# Side-chain recognition in a minibinder for futalosine hydrolase

The target is futalosine hydrolase from Thermodesulfobacteriota.

Target sequence: MFLVVCATEFELQSLLDYSVCKADEWMSLVTGVGMVETAFNLTRFLEREKSKGENGIHAVLNLGVAGAYLADGEKQADLLQICFAEKEFFGDMGICYPDRMEPLAEDLLHRFQYVLDSDLLNRAESLLEENGLQVRRGNFVTVCGVSATAGRGAMLRQRYDALCENMEGAAVARICEEYMLPLLEMRAVSNYVEDRDLTRWKLKEACDQAGKAAAMLLKGLKNE

Starting binder: GRQVDNSGSPRAKRGRAQYHFAKALERGFQALIDKVEDSKLKKALDEALNNFINALFMFFRGLI

Structure prediction before any mutation:
């Protein structure tokens, strides 16, 4: 079955609003925002499930919202569009200058990037497109500090050839790799990564879109 | 199906309550706006409601 991982109750409650039947064989976990809370709570949860001798979890859905990067001032995705992560990067775990990010020495580090499961992604994309959604796929960047300026957004976008920014995805990918769990990451675009203006954010609508799409996936993918 | 492992925590209960409060407000105001006959006024009120509910979501999320 799937384990659905969300940063906040808002994403999970949005999924539950579109779920018609709770007899579906999936579990959920609200981790909290950011990579530290996510890594701690997800690892603790998976260790507890392992210690019960129950290993009914075969895949993870990381569900949430994201900021979409602009590419040379142009949109790569629309607000509310569903985006899937092909890769996740720890975007600001390094040496931070005002105009660039440099990596730490590689012999001091675990991996900075993770390739997510391509079979899950292909199946999820096909299912959503068959249901009339136009989706995107691309590189996601996980940050400790949400980008509040167009300059930082442009730097991160160019460095990672990135589609979206979030605060949890690479941490989920790191833990799923440790537990050998296939990972699907799906986020709805709530804002563009630009000079911070919260009046332009569509957080409610992005949560609704993510929840609706996740309900479709959890119903459709369990039959495969 | 099994539910959220931490669903009984005070943070989880507060988040659920905040979510449902915001959705109830949205439904209540939408019902009033649906009765407005002037299409220009109705559109303006729909936009104002949407902005208000987004601000409420952001406030509960600690963004404002």
């Amino acid at each position: 079955m799937f384990l659905v991982v969300c940063a906040t109750e808002f994403e999970l409650q949005s999924l539950l609003d579109y779920s018609v039947c709770k007899a579906d064989e999936w579990m959920s976990l609200v981790t909290g925002v950011g990579m530290v809370e996510t890594a701690f709570n997800l690892t603790r949860f998976l260790e507890r499930e392992k210690s019960k001798g129950e290993n009914g979890i075969h895949a993870v859905l990381n569900l949430g919202v994201a900021g979409a990067y602009l590419a040379d001032g142009e949109k790569q995705a629309d607000l509310l569009q569903i985006c899937f992560a092909e890769k996740e990067f720890f975007g600001d775990m390094g040496i931070c200058y005002p105009d660039r990010m440099e990596p730490l020495a590689e012999d001091l580090l675990h991996r900075f990037q993770y390739v997510l499961d391509s079979d899950l992604l292909n199946r999820a994309e096909s299912l959503l497109e068959e249901n009339g959604l136009q989706v995107r796929r691309g590189n996601f960047v996980t940050v400790c500090g949400v980008s509040a300026t167009a300059g930082r957004g442009a730097m991160l976008r160019q460095r990672y050839d990135a589609l979206c920014e979030n605060m949890e995805g690479a941490a989920v990918a790191r833990i799923c790799e440790e537990y050998m769990l296939p990972l699907l990451e799906m986020r709805a675009v709530s804002n563009y990564v630009e000079d911070r203006d919260l009046t332009r954010w569509k957080l409610k609508e992005a949560c609704d879109q993510a929840g609706k799409a996740a309900a479709m996936l959890l119903k459709g993918l369990k039959n495969e | 199906g099994r539910q959220v492992d931490n669903s009984g925590s005070p943070r989880a209960k507060r988040g659920r309550a905040q979510y449902h409060f915001a959705k109830a407000l949205e439904r209540g105001f939408q019902a009033l706006i649906d009765k407005v006959e002037d299409s220009k006024l109705k559109k303006a009120l729909d936009e104002a409601l949407n902005n208000f509910i987004n601000a409420l979501f952001m406030f509960f999320r600690g963004l404002i």

Every structure and outcome here is a computed prediction, not a laboratory measurement.

1. A12H/G15I/I53Q/F57W ranks lower than the starting binder, which remains the parent sequence. In the parent, binder Ala12 rests against target Glu9, Ile53 against target Lys204, and Phe57 against target Phe10, Leu203 and Lys204. The variant cannot be placed reliably, so its contacts offer no explanation.

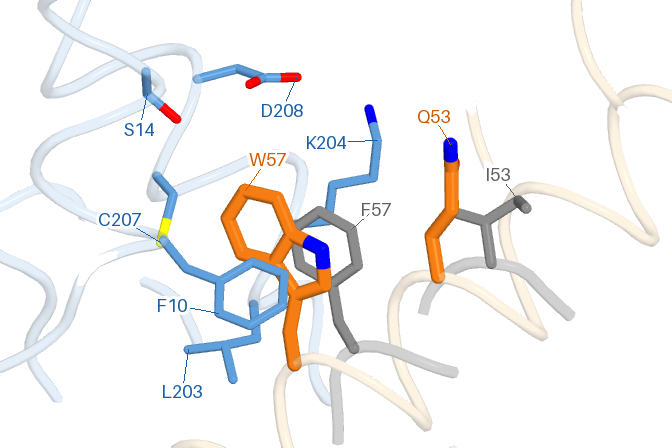
F57W and I53Q, with old side chains gray, new ones orange, and target residues including Phe10, Leu203 and Lys204 blue. Each close-up shows one of several predicted models, with close polar atoms joined by dashes; the text goes by what most predictions agree on, which may be fewer bonds.

2. Y19R/N54Q ranks far lower and is dropped. Binder Tyr19 lies against target Phe10 and hydrogen-bonds to Ser14 and Asp17, while binder Asn54 bonds to target Glu205 and the backbone of Leu203 and Lys204. The variant's position is uncertain, but disturbing an anchor on each helix could be costly.

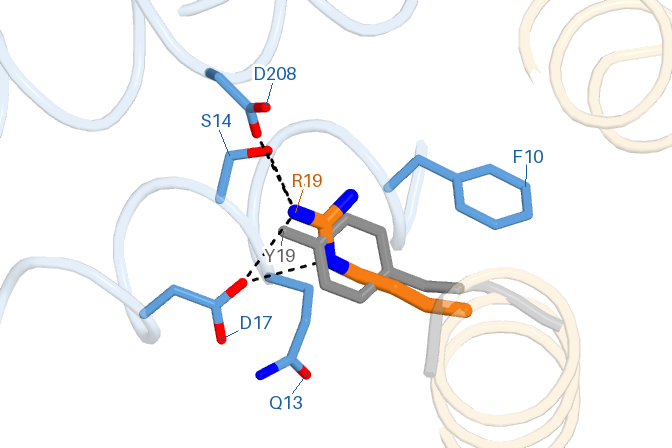
Y19R beside target Phe10, Gln13, Ser14 and Asp17.

3. G1Y/V4S/N50S/F57Y ranks higher and becomes the parent sequence. In the binder's N-terminal loop, Gly1 and Val4 only graze the target. Tyr1 now covers target Leu16 and Trp26, while Ser4 meets target Leu29 and Phe45 and pairs backbones with Ser28. Binder positions 50 and 57 keep their partners, so a better-seated loop probably explains the gain, despite a lost salt bridge between binder Asp5 and target Arg48.

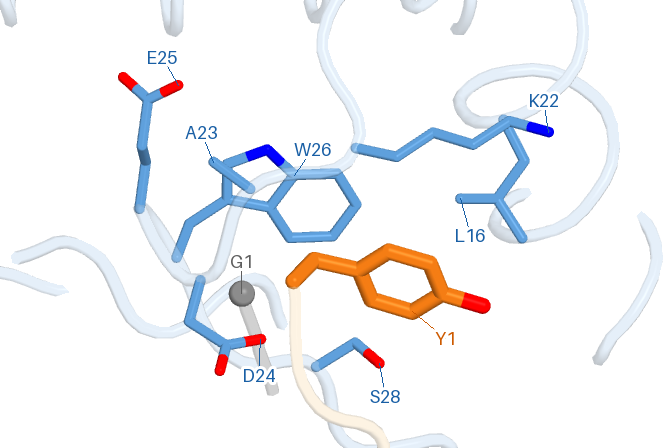
G1Y near target Leu16, Lys22, Ala23, Asp24 and Trp26.

4. With R2E/A12L/Q18S/E47K, predicted affinity falls sharply, and the parent stands. Binder Arg2 forms a salt bridge with target Glu49 and pairs backbones with Trp26 and Ser28; its glutamate replacement keeps only the Ser28 pairing. Reversing the charge near acidic residues may outweigh the new contact between binder Leu12 and target Val30.

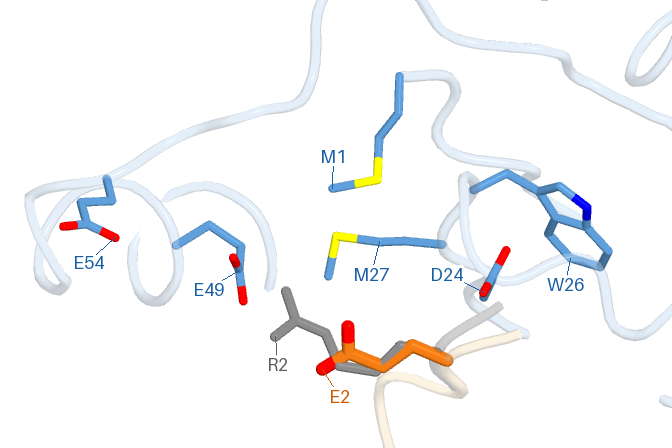
R2E near target Trp26, Met27, Glu49 and Glu54.

5. I53P/R61V ranks far lower and is discarded. The swaps remove binder Ile53 from target Lys204, and binder Arg61 from target Thr8, Phe10 and its salt bridge with Glu11. No dependable arrangement emerges. Proline cannot donate a backbone hydrogen bond and may disrupt the second helix.

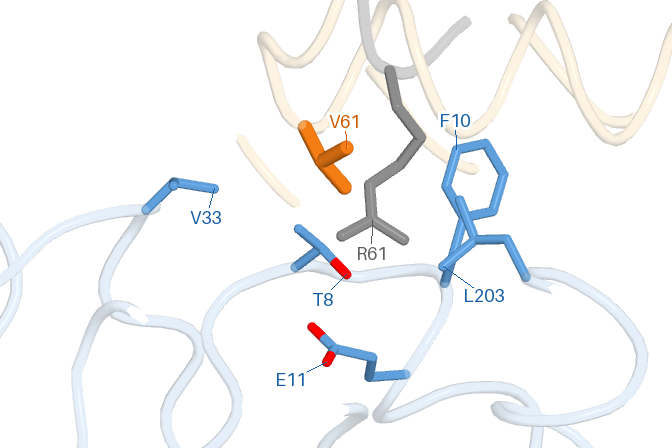
R61V beside target Thr8, Phe10 and Glu11.

6. G15A/R61M raises predicted affinity, and both swaps carry forward. Binder Ala15 adds a methyl group against target Glu9, which glycine only brushed, and alanine generally favors a helix. Binder Met61 gives up the salt bridge to target Glu11 but keeps Thr8 and Phe10 and reaches Leu203. A flexible nonpolar chain seems to suit this patch.

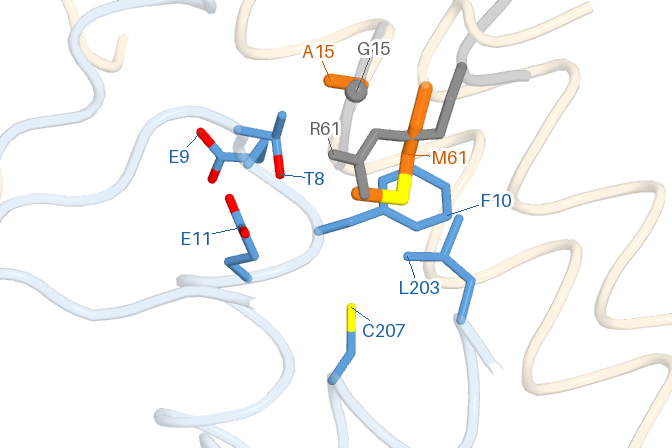
R61M and G15A near target Thr8, Glu9, Phe10, Glu11 and Leu203.

7. Q3Y/I53D ranks far lower, leaving the parent unchanged. Binder Gln3 ordinarily touches target Leu12, and binder Ile53 touches target Lys204, but the variant has no trustworthy placement. Neither swap is isolated, although every replacement of Ile53 so far accompanies this uncertainty.

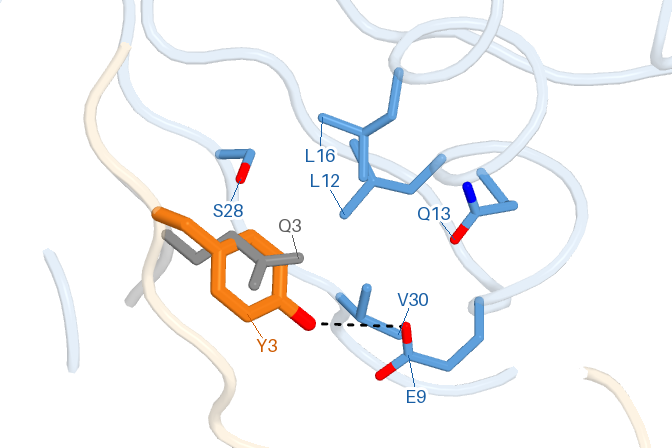
Q3Y near target Leu12, Gln13 and Leu16.

8. For R2N/N6S/R16A/E26R, predicted affinity falls steeply, and the variant is dropped. Binder position 2 loses steady contact with the target, and binder Ala16 cannot keep arginine's salt bridge to target Glu9. At binder position 26, arginine turns attraction to target Lys204 into repulsion. These lost charge pairings plausibly add up.

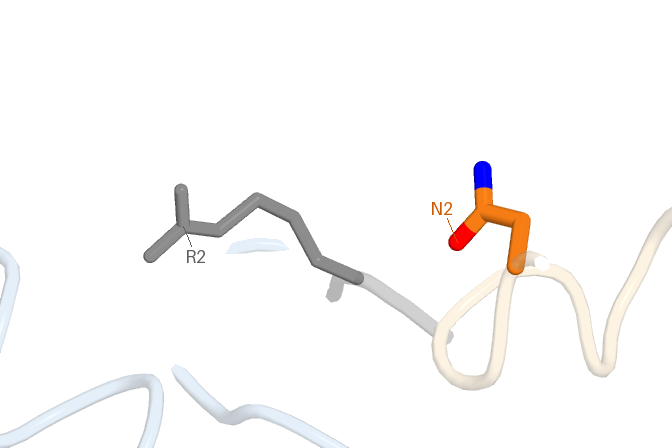
R2N, with the old binder overlaid on the new pose and no target residue near enough to draw.

9. Q3Y/N6G/L41E/M58F ranks higher and is the new parent sequence. Binder Tyr3 keeps glutamine's contact with target Leu12, adds Leu16 and hydrogen-bonds to Gln13. Binder Phe58 extends methionine's coverage of target Leu198 and Trp201 to Leu203. Binder positions 6 and 41 make no lasting contact, so the rings are the likelier contributors. Since Q3Y is tolerated here, suspicion in variant 7 shifts to I53D.

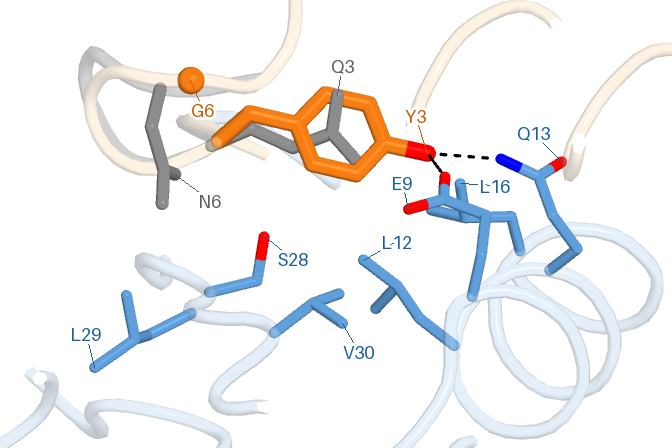
Q3Y and N6G near target Leu12, Gln13, Leu16 and Val30.

10. A15G/M61I lowers predicted affinity, so the parent is retained. Binder Gly15 loses the methyl contact with target Glu9. Binder Ile61 touches only target Phe10, where methionine also reaches Thr8 and Leu203. Nonpolar character alone seems insufficient at this position; length probably matters too.

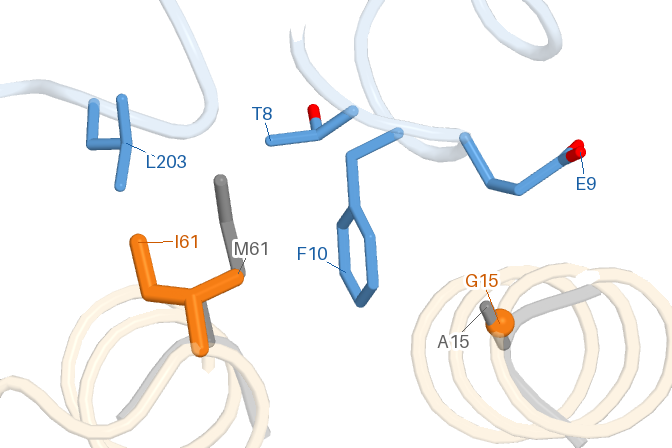
M61I and A15G beside target Thr8, Glu9, Phe10 and Leu203.

11. Y1G/N54Q ranks far lower and is set aside. Binder Gly1 uncovers target Leu16 and scarcely reaches Trp26. Binder Gln54 preserves asparagine's hydrogen bonds, although nearby Ser50 loses its bond to target Glu205. The missing ring is the clearest loss, but N54Q also appears in variant 2 and may share responsibility.

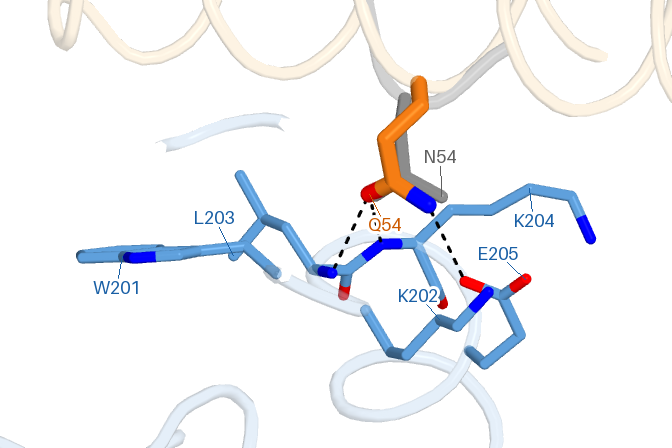
N54Q beside target Lys202, Leu203, Lys204 and Glu205.

12. Y3L/S4E/A15M/Y57W ranks lower and is not kept. Binder Leu3 retains target Leu12 but loses Leu16 and the hydrogen bond to Gln13, while binder Glu4 loses target Leu29. Binder Trp57 has the same partners as tyrosine, and Met15 adds target Phe10. A looser N-terminal loop is a reasonable explanation.

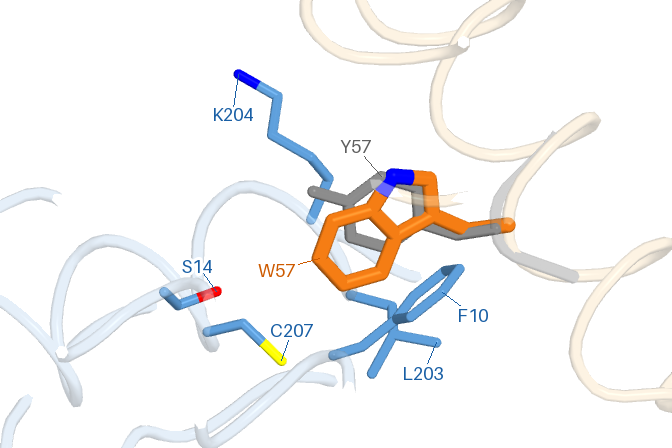
Y57W near target Phe10, Leu203, Lys204 and Cys207.

13. Under Y1R/A15M/S50Y/N54E, predicted affinity falls greatly, and the parent stays. Binder Arg1 loses tyrosine's hold on target Leu16 and only skims Trp26. Binder Glu54 loses asparagine's hydrogen bond to target Glu205, as expected when an acid replaces an amide donor. Added packing by binder Met15 and Tyr50 apparently cannot compensate.

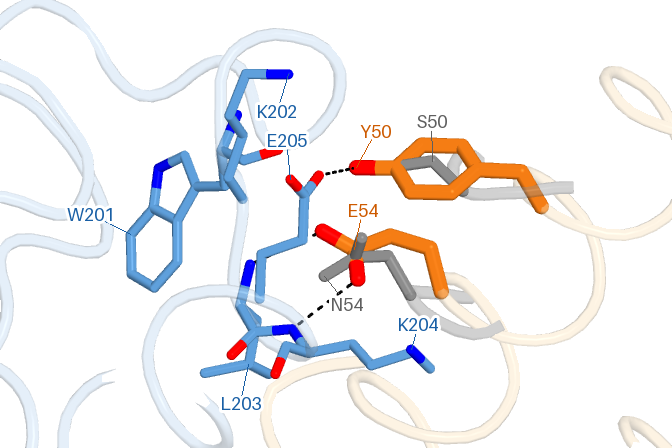
N54E and S50Y near target Lys202, Leu203, Lys204 and Glu205.

14. E26K/F58Y ranks far lower and is dropped. Binder Lys26 still touches target Lys204 but forfeits glutamate's salt bridge, and binder Lys23 loses its own to target Asp208. Binder Tyr58 keeps phenylalanine's contacts and adds hydrogen bonds to the backbone of target Leu198 and Trp201. The charge reversal is the stronger suspect, consistent with variant 8.

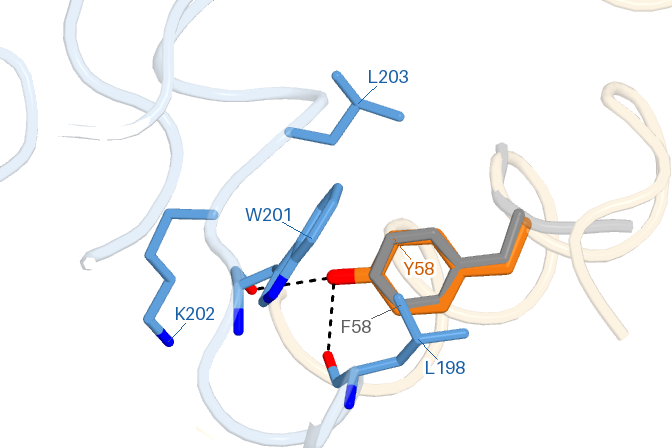
F58Y beside target Leu198, Trp201 and Leu203.

15. R2I/H20Q/K23R/L63F lowers predicted affinity and is not adopted. Binder Ile2 touches target Leu16 and Trp26 but loses arginine's backbone pairing with Trp26 and Ser28, and binder Gln20 loses histidine's hydrogen bond to target Gln13. These losses may outweigh binder Arg23's added salt bridge to target Asp17 and binder Phe63's closer fit against target Leu198, Trp201 and Leu203.

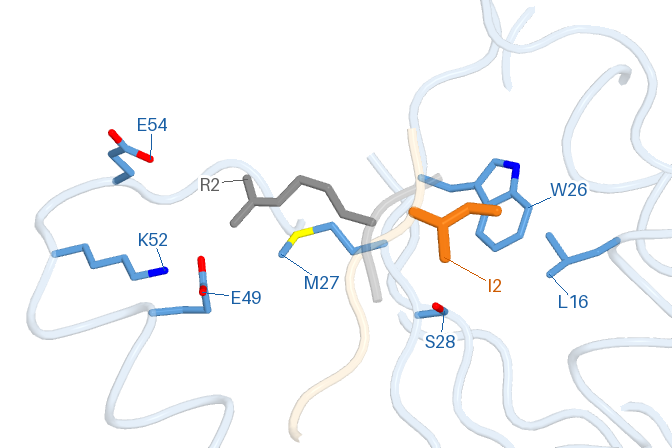
R2I near target Leu16, Trp26, Met27 and Ser28.

The best design is variant 9, which combines the swaps of variants 3, 6 and 9. It ranks far higher than the start, and its interface is predicted with confidence.

Final binder: YRYSDGSGSPRAKRARAQYHFAKALERGFQALIDKVEDSKEKKALDEALSNFINALYFFFMGLI

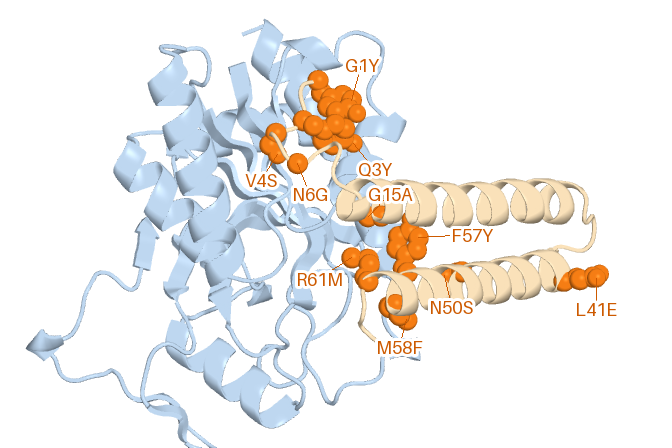
The final complex, with the target pale blue, the binder pale orange, and side chains that differ from the start as orange spheres.

The predictions favor a binder that holds this target with its N-terminal loop and both helices, although no swap is tested alone. In the loop, they favor tyrosines at positions 1 and 3 over target Leu12, Leu16 and Trp26, with Arg2 and Ser4 pairing backbones with the target around Ser28. On the first helix, the preferred set is a small Ala15 and a positive Arg16 at target Glu9, Tyr19 between target Phe10 and Asp17, and a negative Glu26 facing target Lys204.

On the second helix, the predictions favor Ile53 against target Lys204 and the short amide of Asn54 bonding to target Glu205 and the neighboring backbone. Aromatic Tyr57 and Phe58, with a long, nonpolar Met61, together cover target Phe10, Leu198, Trp201 and Leu203. The changes to avoid, on these predictions, are removing the N-terminal rings, replacing Arg2, Ile53 or Asn54, putting a positive charge at position 26, and shortening the side chain at position 61.